# Shaping a minibinder against nitrogen regulatory protein P-II

The binder covers a surface of nitrogen regulatory protein P-II made up of a long, glycine-rich segment, mostly loop, and a neighbouring patch of charged and nonpolar side chains. It is a 92-residue minibinder that meets this surface mainly with its β-strands. All structures here are computed rather than measured, as is each judgement of whether a change strengthens, weakens or preserves binding.

Target sequence: MEMHKAKRVEIIIEAPMERRLTEALVAAGVTGFTILPVLGGSGRSGVWSREGQVSRAGGMVAFICILKEERLDTLLKRAMPLVAHHIGVVSVTDCDVMRAERF

Starting binder: MRFRQIYEKDNQVQFQLGPFITVVRFYIDPDTGKRRGYVSLWDQAEDVYNPVNVSAEEAEAVLASLRAKEKVKLKTKNRELRRLLRRLNALQ

Folding the sequences together gives this model.
């Protein structure tokens, strides 16, 4: 069983930005990411919940990207302008993955 | 036609007019401890999204006008808010 070193990038951003961030990641050559709904949370904008909302306008989405370290700079150069100008956050952690050639 | 309130919970109020969603939201600026506002307009048909950070007073004024189903008549030096208000008022 072989494990490979990688970076796990988590991007949480306002839900209306979902398509724009998807397009930015694809343009950066990042095609292996997962989009997760955010049920709610607590942060700079206070406590919030998705419960009862008719539209996504006031909510957040999360993107999970696992990529080789050599690709990290390209991802961040495309994603950070969007995140920096909206409610959102980016975190990066080290991880081990199997079948690294798939990402 | 006027924006109609579709959601109010926590520190945000959402309004809709056709494909347009506007949100007025309040938060505490962690750097200053001051209450601030965040006002956005999302054109879902064209997928254009314009959020603006504003003062709490500006956000309150926008919210009051939307609740009263009136155009927002707010004088502000915030250029991005003026742009957003022009678009918002033109829809009504």
């Amino acid at each position: 069983m072989e494990m490979h070193k990688a970076k796990r990038v988590e991007i949480i951003i306002e839900a209306p930005m979902e398509r724009r961030l998807t397009e930015a990641l694809v343009a950066a050559g990042v095609t292996g990411f997962t989009i997760l709904p955010v049920l709610g949370g607590s942060g700079r904008s206070g406590v919030w919940s998705r419960e009862g909302q008719v539209s996504r306008a006031g909510g957040m989405v999360a993107f999970i990207c696992i990529l080789k370290e050599e690709r990290l700079d390209t991802l961040l150069k495309r994603a950070m302008p969007l995140v920096a100008h909206h409610i959102g956050v980016v975190s990066v952690t080290d991880c081990d993955v199997m079948r690294a050639e798939r990402f | 036609m006027r924006f109609r309130q579709i959601y109010e919970k926590d520190n945000q109020v959402q309004f809709q007019l056709g494909p347009f969603i506007t949100v007025v939201r309040f938060y505490i600026d962690p750097d200053t401890g001051k209450r601030r506002g965040y006002v956005s307009l999302w054109d879902q048909a064209e997928d254009v999204y314009n959020p603006v950070n504003v003062s709490a007073e500006e956000a309150e004024a926008v919210l009051a006008s939307l609740r009263a189903k009136e155009k927002v008549k707010l004088k502000t030096k915030n250029r991005e808010l003026r742009r957003l208000l022009r678009r918002l008022n033109a829809l009504q």

Each mutant is made from, and compared with, the current lead, meaning the best design so far. Changes are always to the binder.

## The target's long loop and neighbouring helices

It would seem that Gln14Arg with Asp47Asn leaves predicted affinity far lower. In the starting binder, Gln14 on strand 2 hydrogen-bonds to target Gln53 and Ser55, while Asp47 on strand 5 forms salt bridges with target Arg19 and Arg20. The mutant cannot be placed reliably on the target, so its contacts are unknown. Crowding by the long arginine and loss of the negative charge are both plausible causes.

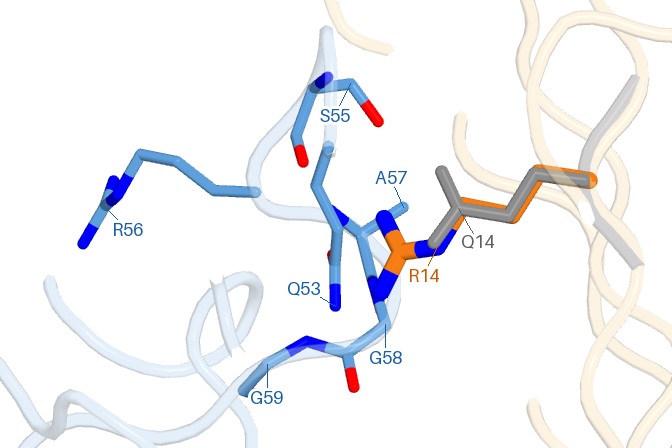
Gln14Arg laid onto the earlier design's pose, with the old side chain gray, the new one orange and target residues, including Gln53 and Ser55, blue. Here and below, any dashes link polar atoms that lie close in one sampled model; the discussion ignores those that don't recur across predictions.

For the Met1Gly and Pro51Ala mutant, the computed verdict is an improved binder, and it becomes the current lead. Position 1 makes no lasting contact either way. On strand 5, Pro51 rests against target His86, whereas alanine only grazes His85 and His86. Binder Asp47 gains a backbone hydrogen bond to target Arg19, and binder Tyr7 loses its bond to target Ser49. Removing proline may relax the strand, but neither change is tested alone.

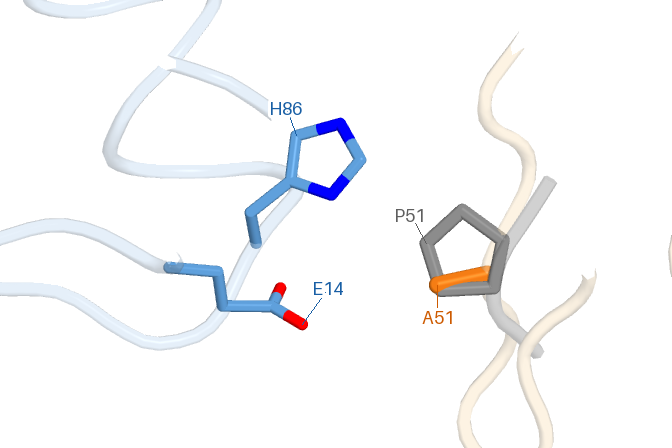
Pro51Ala beside target Glu14 and His86.

When Asp10Trp and Ile21Arg are introduced, predicted binding declines sharply. In a binder loop, tryptophan keeps the aspartate's contacts with target Val47 and Trp48 and adds Ser49. On strand 3, Arg21 still meets target Ala57 and adds a hydrogen bond to Ser55, but binder Gln14 loses its bond to target Gln53. Accommodating these large side chains may cost more than their new contacts return.

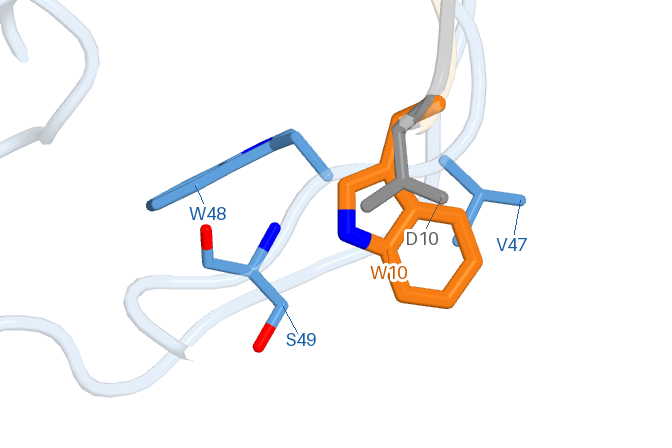
Asp10Trp with target Val47, Trp48 and Ser49.

Together, Arg25Phe, Asp47Asn and Tyr49Phe appear to leave modelled affinity much lower. Phe25 lies against target Ser45 and Ile87 but lacks the arginine's hydrogen bond to the Gly58 backbone. Neutral Asn47 forfeits the salt bridges to target Arg19 and Arg20. Phe49 retains the ring's packing and gains a backbone bond to target Arg20, but has no hydroxyl for Glu14. Each change removes a polar interaction, so any could contribute.

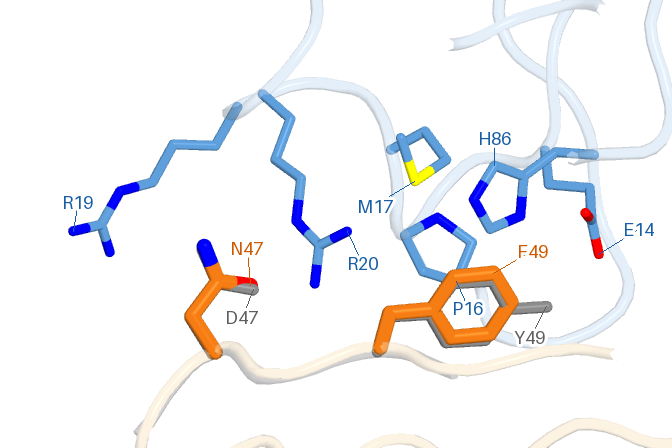
Tyr49Phe and Asp47Asn among target Glu14, Pro16, Met17, Arg19, Arg20 and His86.

## The middle of the sheet and its periphery

The predicted verdict on Ile21Val with Arg25Lys is a better binder, and both strand 3 changes are carried forward. Valine touches target Ser55 as well as Ala57. Lysine preserves the hydrogen bond to the target's Gly58 backbone while giving up contact with Ile87, and binder Asn53 gains a bond to target Arg44. Slimmer side chains of similar chemistry may let the loop settle more comfortably, though their contributions cannot be separated.

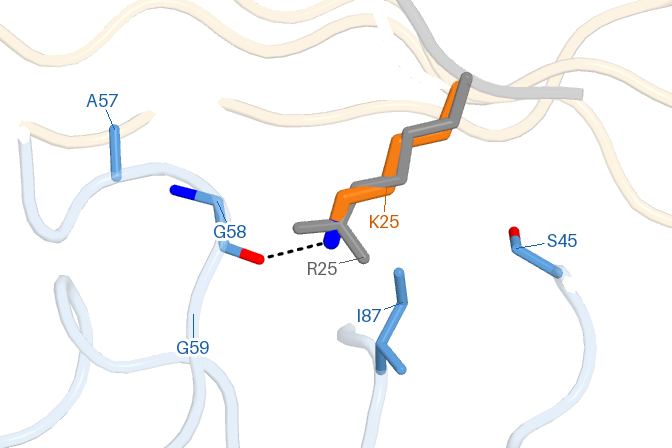
Arg25Lys near target Ser45, Gly58 and Ile87.

When Asp10Pro, Val21Ile and Asn50Val enter the current lead, computed binding declines. Pro10 loses the contacts with target Val47 and Trp48, Ile21 gives up target Ser55, and position 50 has no steady partner before or after. Binder Asn11 and Tyr27 also lose contacts with target Ser45. Proline's restricted backbone may distort the binder loop, although the return to isoleucine could matter too.

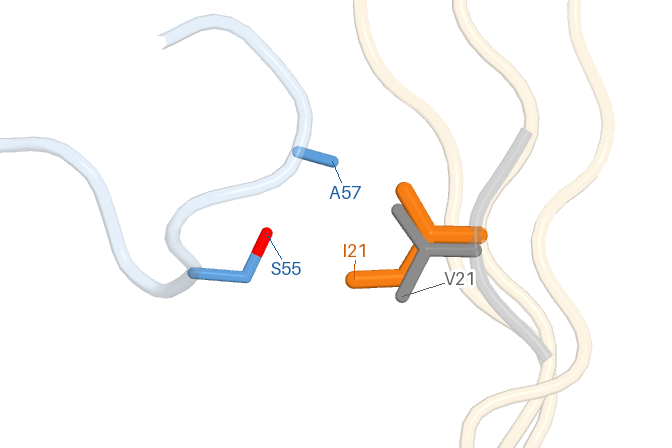
Val21Ile beside target Ser55 and Ala57.

It would seem that Gln5Leu, Ala68Ser and Glu80Thr leave predicted affinity higher, and this mutant becomes the current lead. Positions 5, on strand 1, and 68, in helix 1, have no persistent target contact in either design. Glu80 in helix 2 brushes target His85, and threonine loses even that. The contacts do not explain the gain.

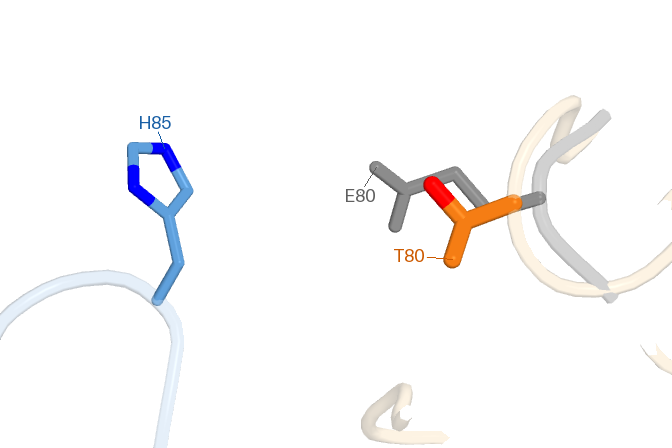
Glu80Thr with target His85.

## Around the target's Glu14, Arg19 and Arg20

For Tyr7Ser, Lys25Asn and Asp47Gln, the computed verdict is a severely impaired binder. Ser7 only skims target Gly52 and Gln53, against which the tyrosine packs. The shorter Asn25 loses the bond to target Gly58, and Gln47 touches target Arg19 without the aspartate's salt bridges. The binder shifts on the target, and new contacts, including a salt bridge from binder Asp31 to target Arg44, apparently fail to compensate.

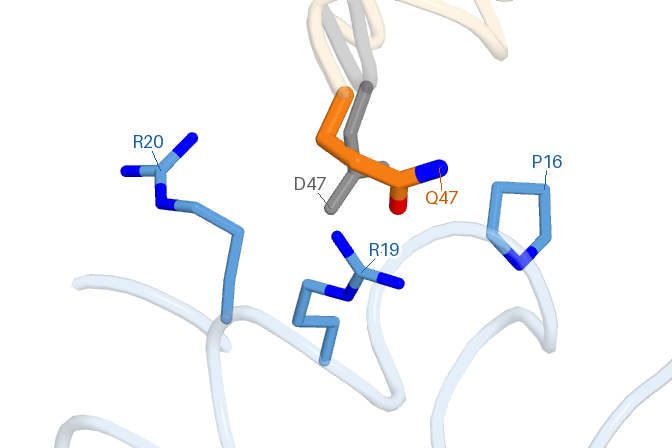
Asp47Gln near target Pro16, Arg19 and Arg20.

When Tyr38Arg and Val48Asp are introduced, predicted binding falls steeply. On strand 4, Tyr38 hydrogen-bonds to target Glu14 and lies against both Glu14 and Ile87. Arginine keeps the Ile87 contact and forms a salt bridge with Glu14. Position 48 remains at the fringe of target Arg20, and binder Asn53 loses its bond to target Arg44. A charge pair must pay for shedding water, so it may be a poor exchange for a packed ring.

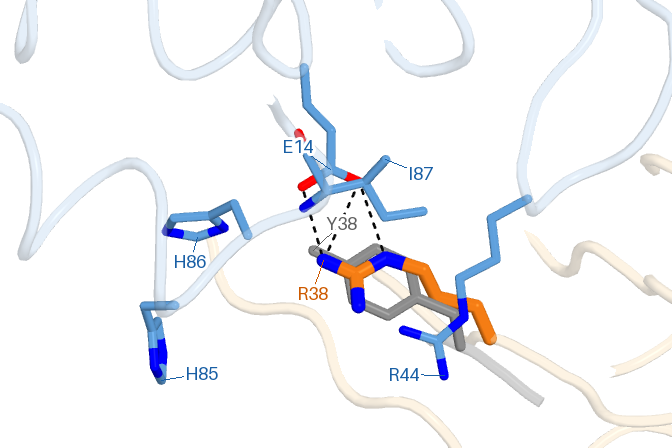
Tyr38Arg with target Glu14, Arg44 and Ile87.

Asp47Glu with Val48Phe appears to leave expected affinity far lower. Glutamate keeps the salt bridge to target Arg19 but loses the bridge and backbone bond to Arg20, which Phe48, like valine, scarcely reaches. Binder Phe26 and Asn53 lose their bonds to target Ser45 and Arg44, respectively, though other Arg44 contacts form. The length of residue 47 may therefore matter as well as its charge.

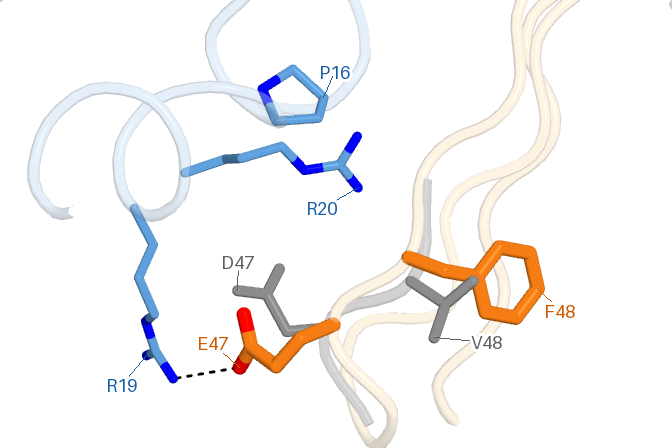
Asp47Glu and Val48Phe beside target Pro16, Arg19 and Arg20.

The modelled verdict on Lys25Arg, Tyr38Arg and Leu84Phe is a much weaker binder. Arg25 keeps the hydrogen bond to target Gly58, Arg38 again trades ring packing for a salt bridge with target Glu14, and position 84 in helix 2 stays out of steady contact. Binder Gln12 gains a bond to target Gly58, but binder Phe26, Tyr27 and Asn53 lose contacts at target Arg44 and Ser45, suggesting that the disturbance spreads.

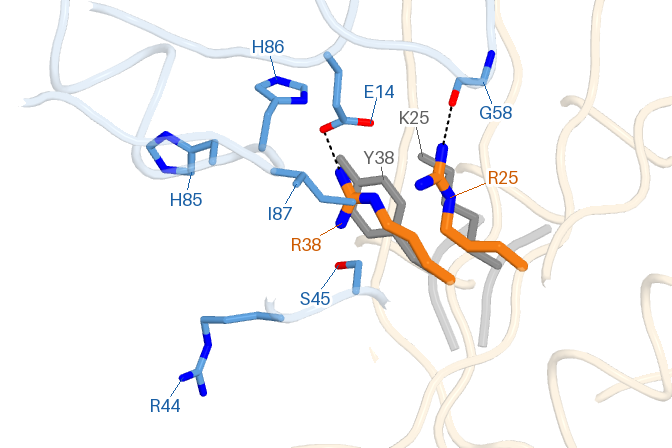
Tyr38Arg and Lys25Arg among target Glu14, Arg44, Ser45, Gly58 and Ile87.

## Outlying positions and the sheet's contact face

When Glu8Gln and Arg79Pro are introduced, predicted binding holds about steady, and the current lead is retained. Neither position, on strand 1 and helix 2 respectively, engages the target before or after. That may be why even proline, usually disruptive in a helix, makes little difference.

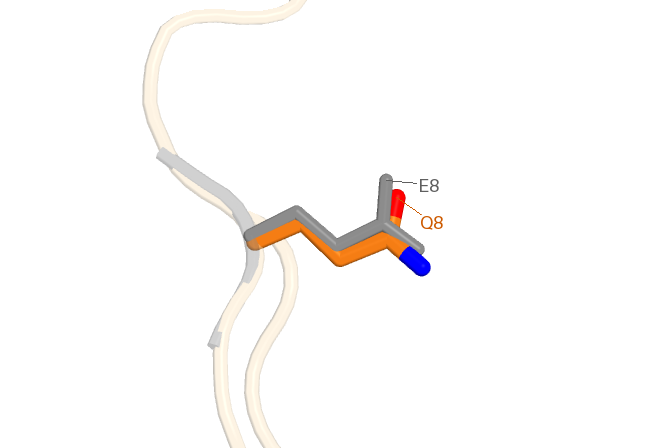
Glu8Gln, with no target residue close enough to be drawn.

It would seem that Thr22Val, Tyr38Arg and Val48Asp leave computed affinity lower. Arg38 again replaces the tyrosine's hydrogen bond to target Glu14 with a salt bridge, and Asp48 only brushes target Arg20. The decline is milder than with those two changes alone, so Thr22Val may soften it. The contacts offer no reason, since this strand 3 position has no steady target partner.

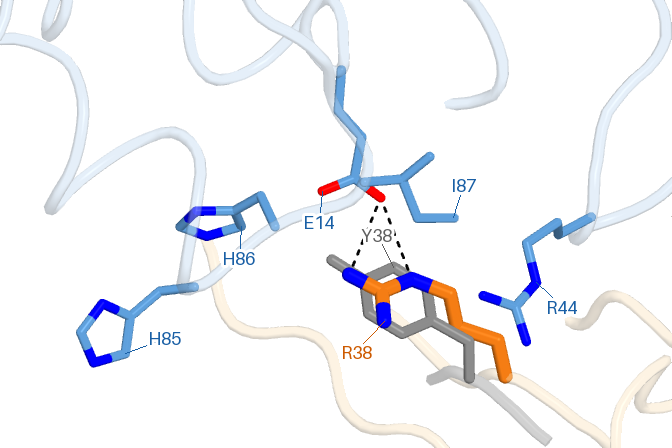
Tyr38Arg near target Glu14, His86 and Ile87.

For Asp10Leu with Asp47Leu, the predicted verdict is a greatly impaired binder. In the current lead, Asp10 only grazes target Val47, whereas Asp47 pairs with target Arg19 and Arg20. No dependable bound arrangement emerges for the mutant. Leucine cannot form salt bridges, which makes position 47 the likelier cause.

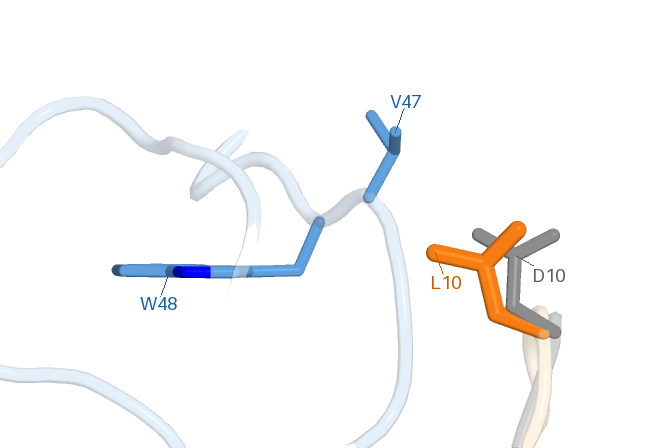
Asp10Leu laid onto the earlier design's pose, beside target Val47 and Trp48.

When Val23Gln and Tyr49Glu enter the current lead, modelled binding drops sharply. Val23 on strand 3 normally meets target Ala57, and Tyr49 on strand 5 lies across target Glu14, Pro16, Met17 and His86, hydrogen-bonding to Glu14. This mutant's placement is also uncertain. Presumably glutamine suits the nonpolar contact poorly, while glutamate removes the ring and could repel target Glu14.

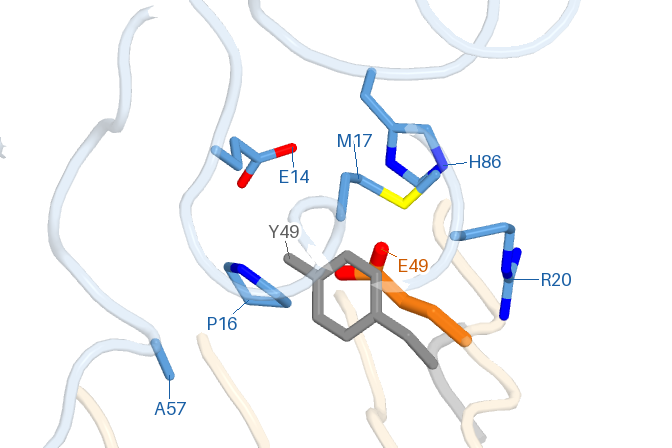
Tyr49Glu with target Glu14, Pro16, Met17 and His86.

## Around the target's Ser45 and Gly58

Tyr7Phe with Phe26Ile appears to leave predicted affinity lower. Phe7 still rests against target Gly52 and Gln53, but Ile26 on strand 3 loses the backbone hydrogen bond to target Ser45. Binder Lys25 also moves from target Gly58 to Ile87, and binder Asn53 releases target Arg44. The side chain at position 26 may act indirectly, by positioning its strand.

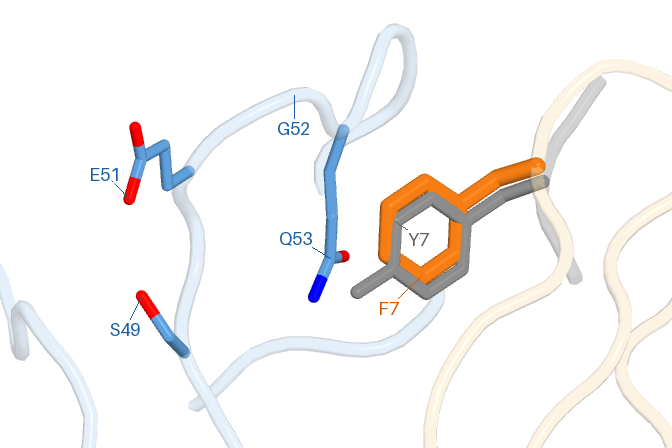
Tyr7Phe beside target Gly52 and Gln53.

The computed verdict on Lys25Arg, Tyr38Arg and Ser40Gly is a far poorer binder. The new arginines each pair with target Glu14, and Arg25 keeps the bond to target Gly58, but binder Asn53 loses target Arg44. Position 40 has no lasting contact either way. Loss of the ring, crowded positive charges and a flexible glycine in strand 4 could all contribute.

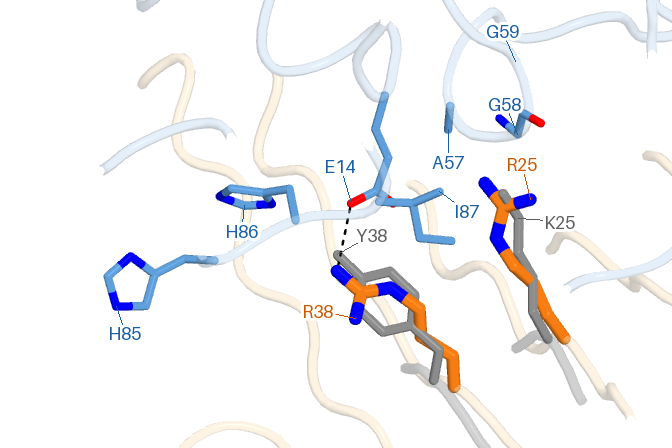
Tyr38Arg and Lys25Arg with target Glu14, Gly58 and Ile87.

When Asn11Lys and Phe26Leu are introduced, predicted binding declines. Loop residue Asn11 and the backbone of Phe26 hydrogen-bond to target Ser45, and neither replacement does. Binder Lys25 and Asn53 again lose their bonds, while binder Asp29 and Asp31 gain salt bridges to target Arg44. Those bridges seem an inadequate substitute for the lost hydrogen bonds.

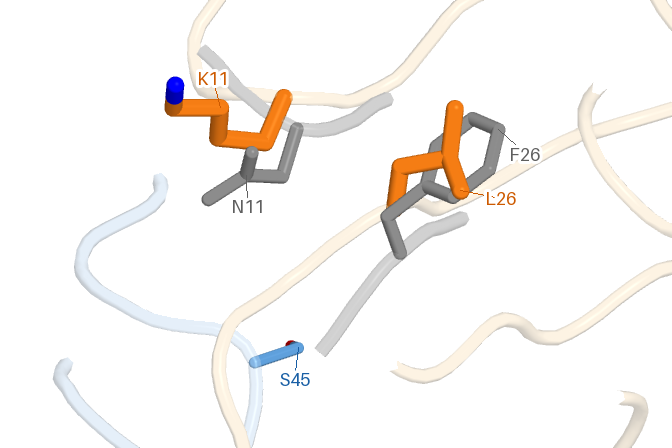
Asn11Lys and Phe26Leu near target Ser45.

## The interface as a whole

The best design carries Met1Gly, Gln5Leu, Ile21Val, Arg25Lys, Pro51Ala, Ala68Ser and Glu80Thr. It is predicted to bind far better than the starting binder, and its interface is modelled with confidence.

Final binder: GRFRLIYEKDNQVQFQLGPFVTVVKFYIDPDTGKRRGYVSLWDQAEDVYNAVNVSAEEAEAVLASLRSKEKVKLKTKNRTLRRLLRRLNALQ

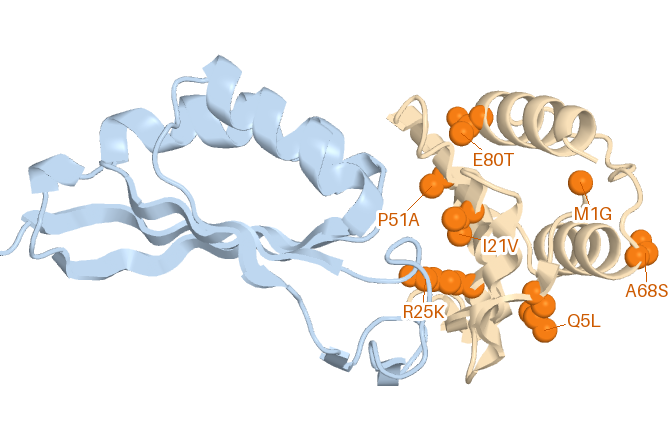
The final complex, with the target pale blue, the binder pale orange and side chains that differ from the start as orange spheres.

The predictions favor a short acidic side chain at binder position 47, paired with target Arg19 and Arg20, and tyrosines at 38 and 49 that combine ring packing with hydrogen bonds to target Glu14. Every mutant altering these residues is predicted to bind less well, although each carries other changes too.

Along the target's long loop, the favored binder places valines at 21 and 23 against target Ala57, which binder Trp42 also touches, and lysine at 25 against the backbone of target Gly58. Binder Tyr7 and Gln14 offer a ring and an amide to target Gln53. Binder Asn11 and the Phe26 backbone hydrogen-bond to target Ser45, while binder Tyr27 and Asn53 hold target Arg44.

The predictions disfavor combinations that neutralize or lengthen binder Asp47, put arginine at 38, replace Tyr49 or Phe26, or bring bulky or nonpolar residues to position 10. They favor modest changes around the existing polar network, since extra salt bridges do not reliably repay the packing and hydrogen bonds they displace.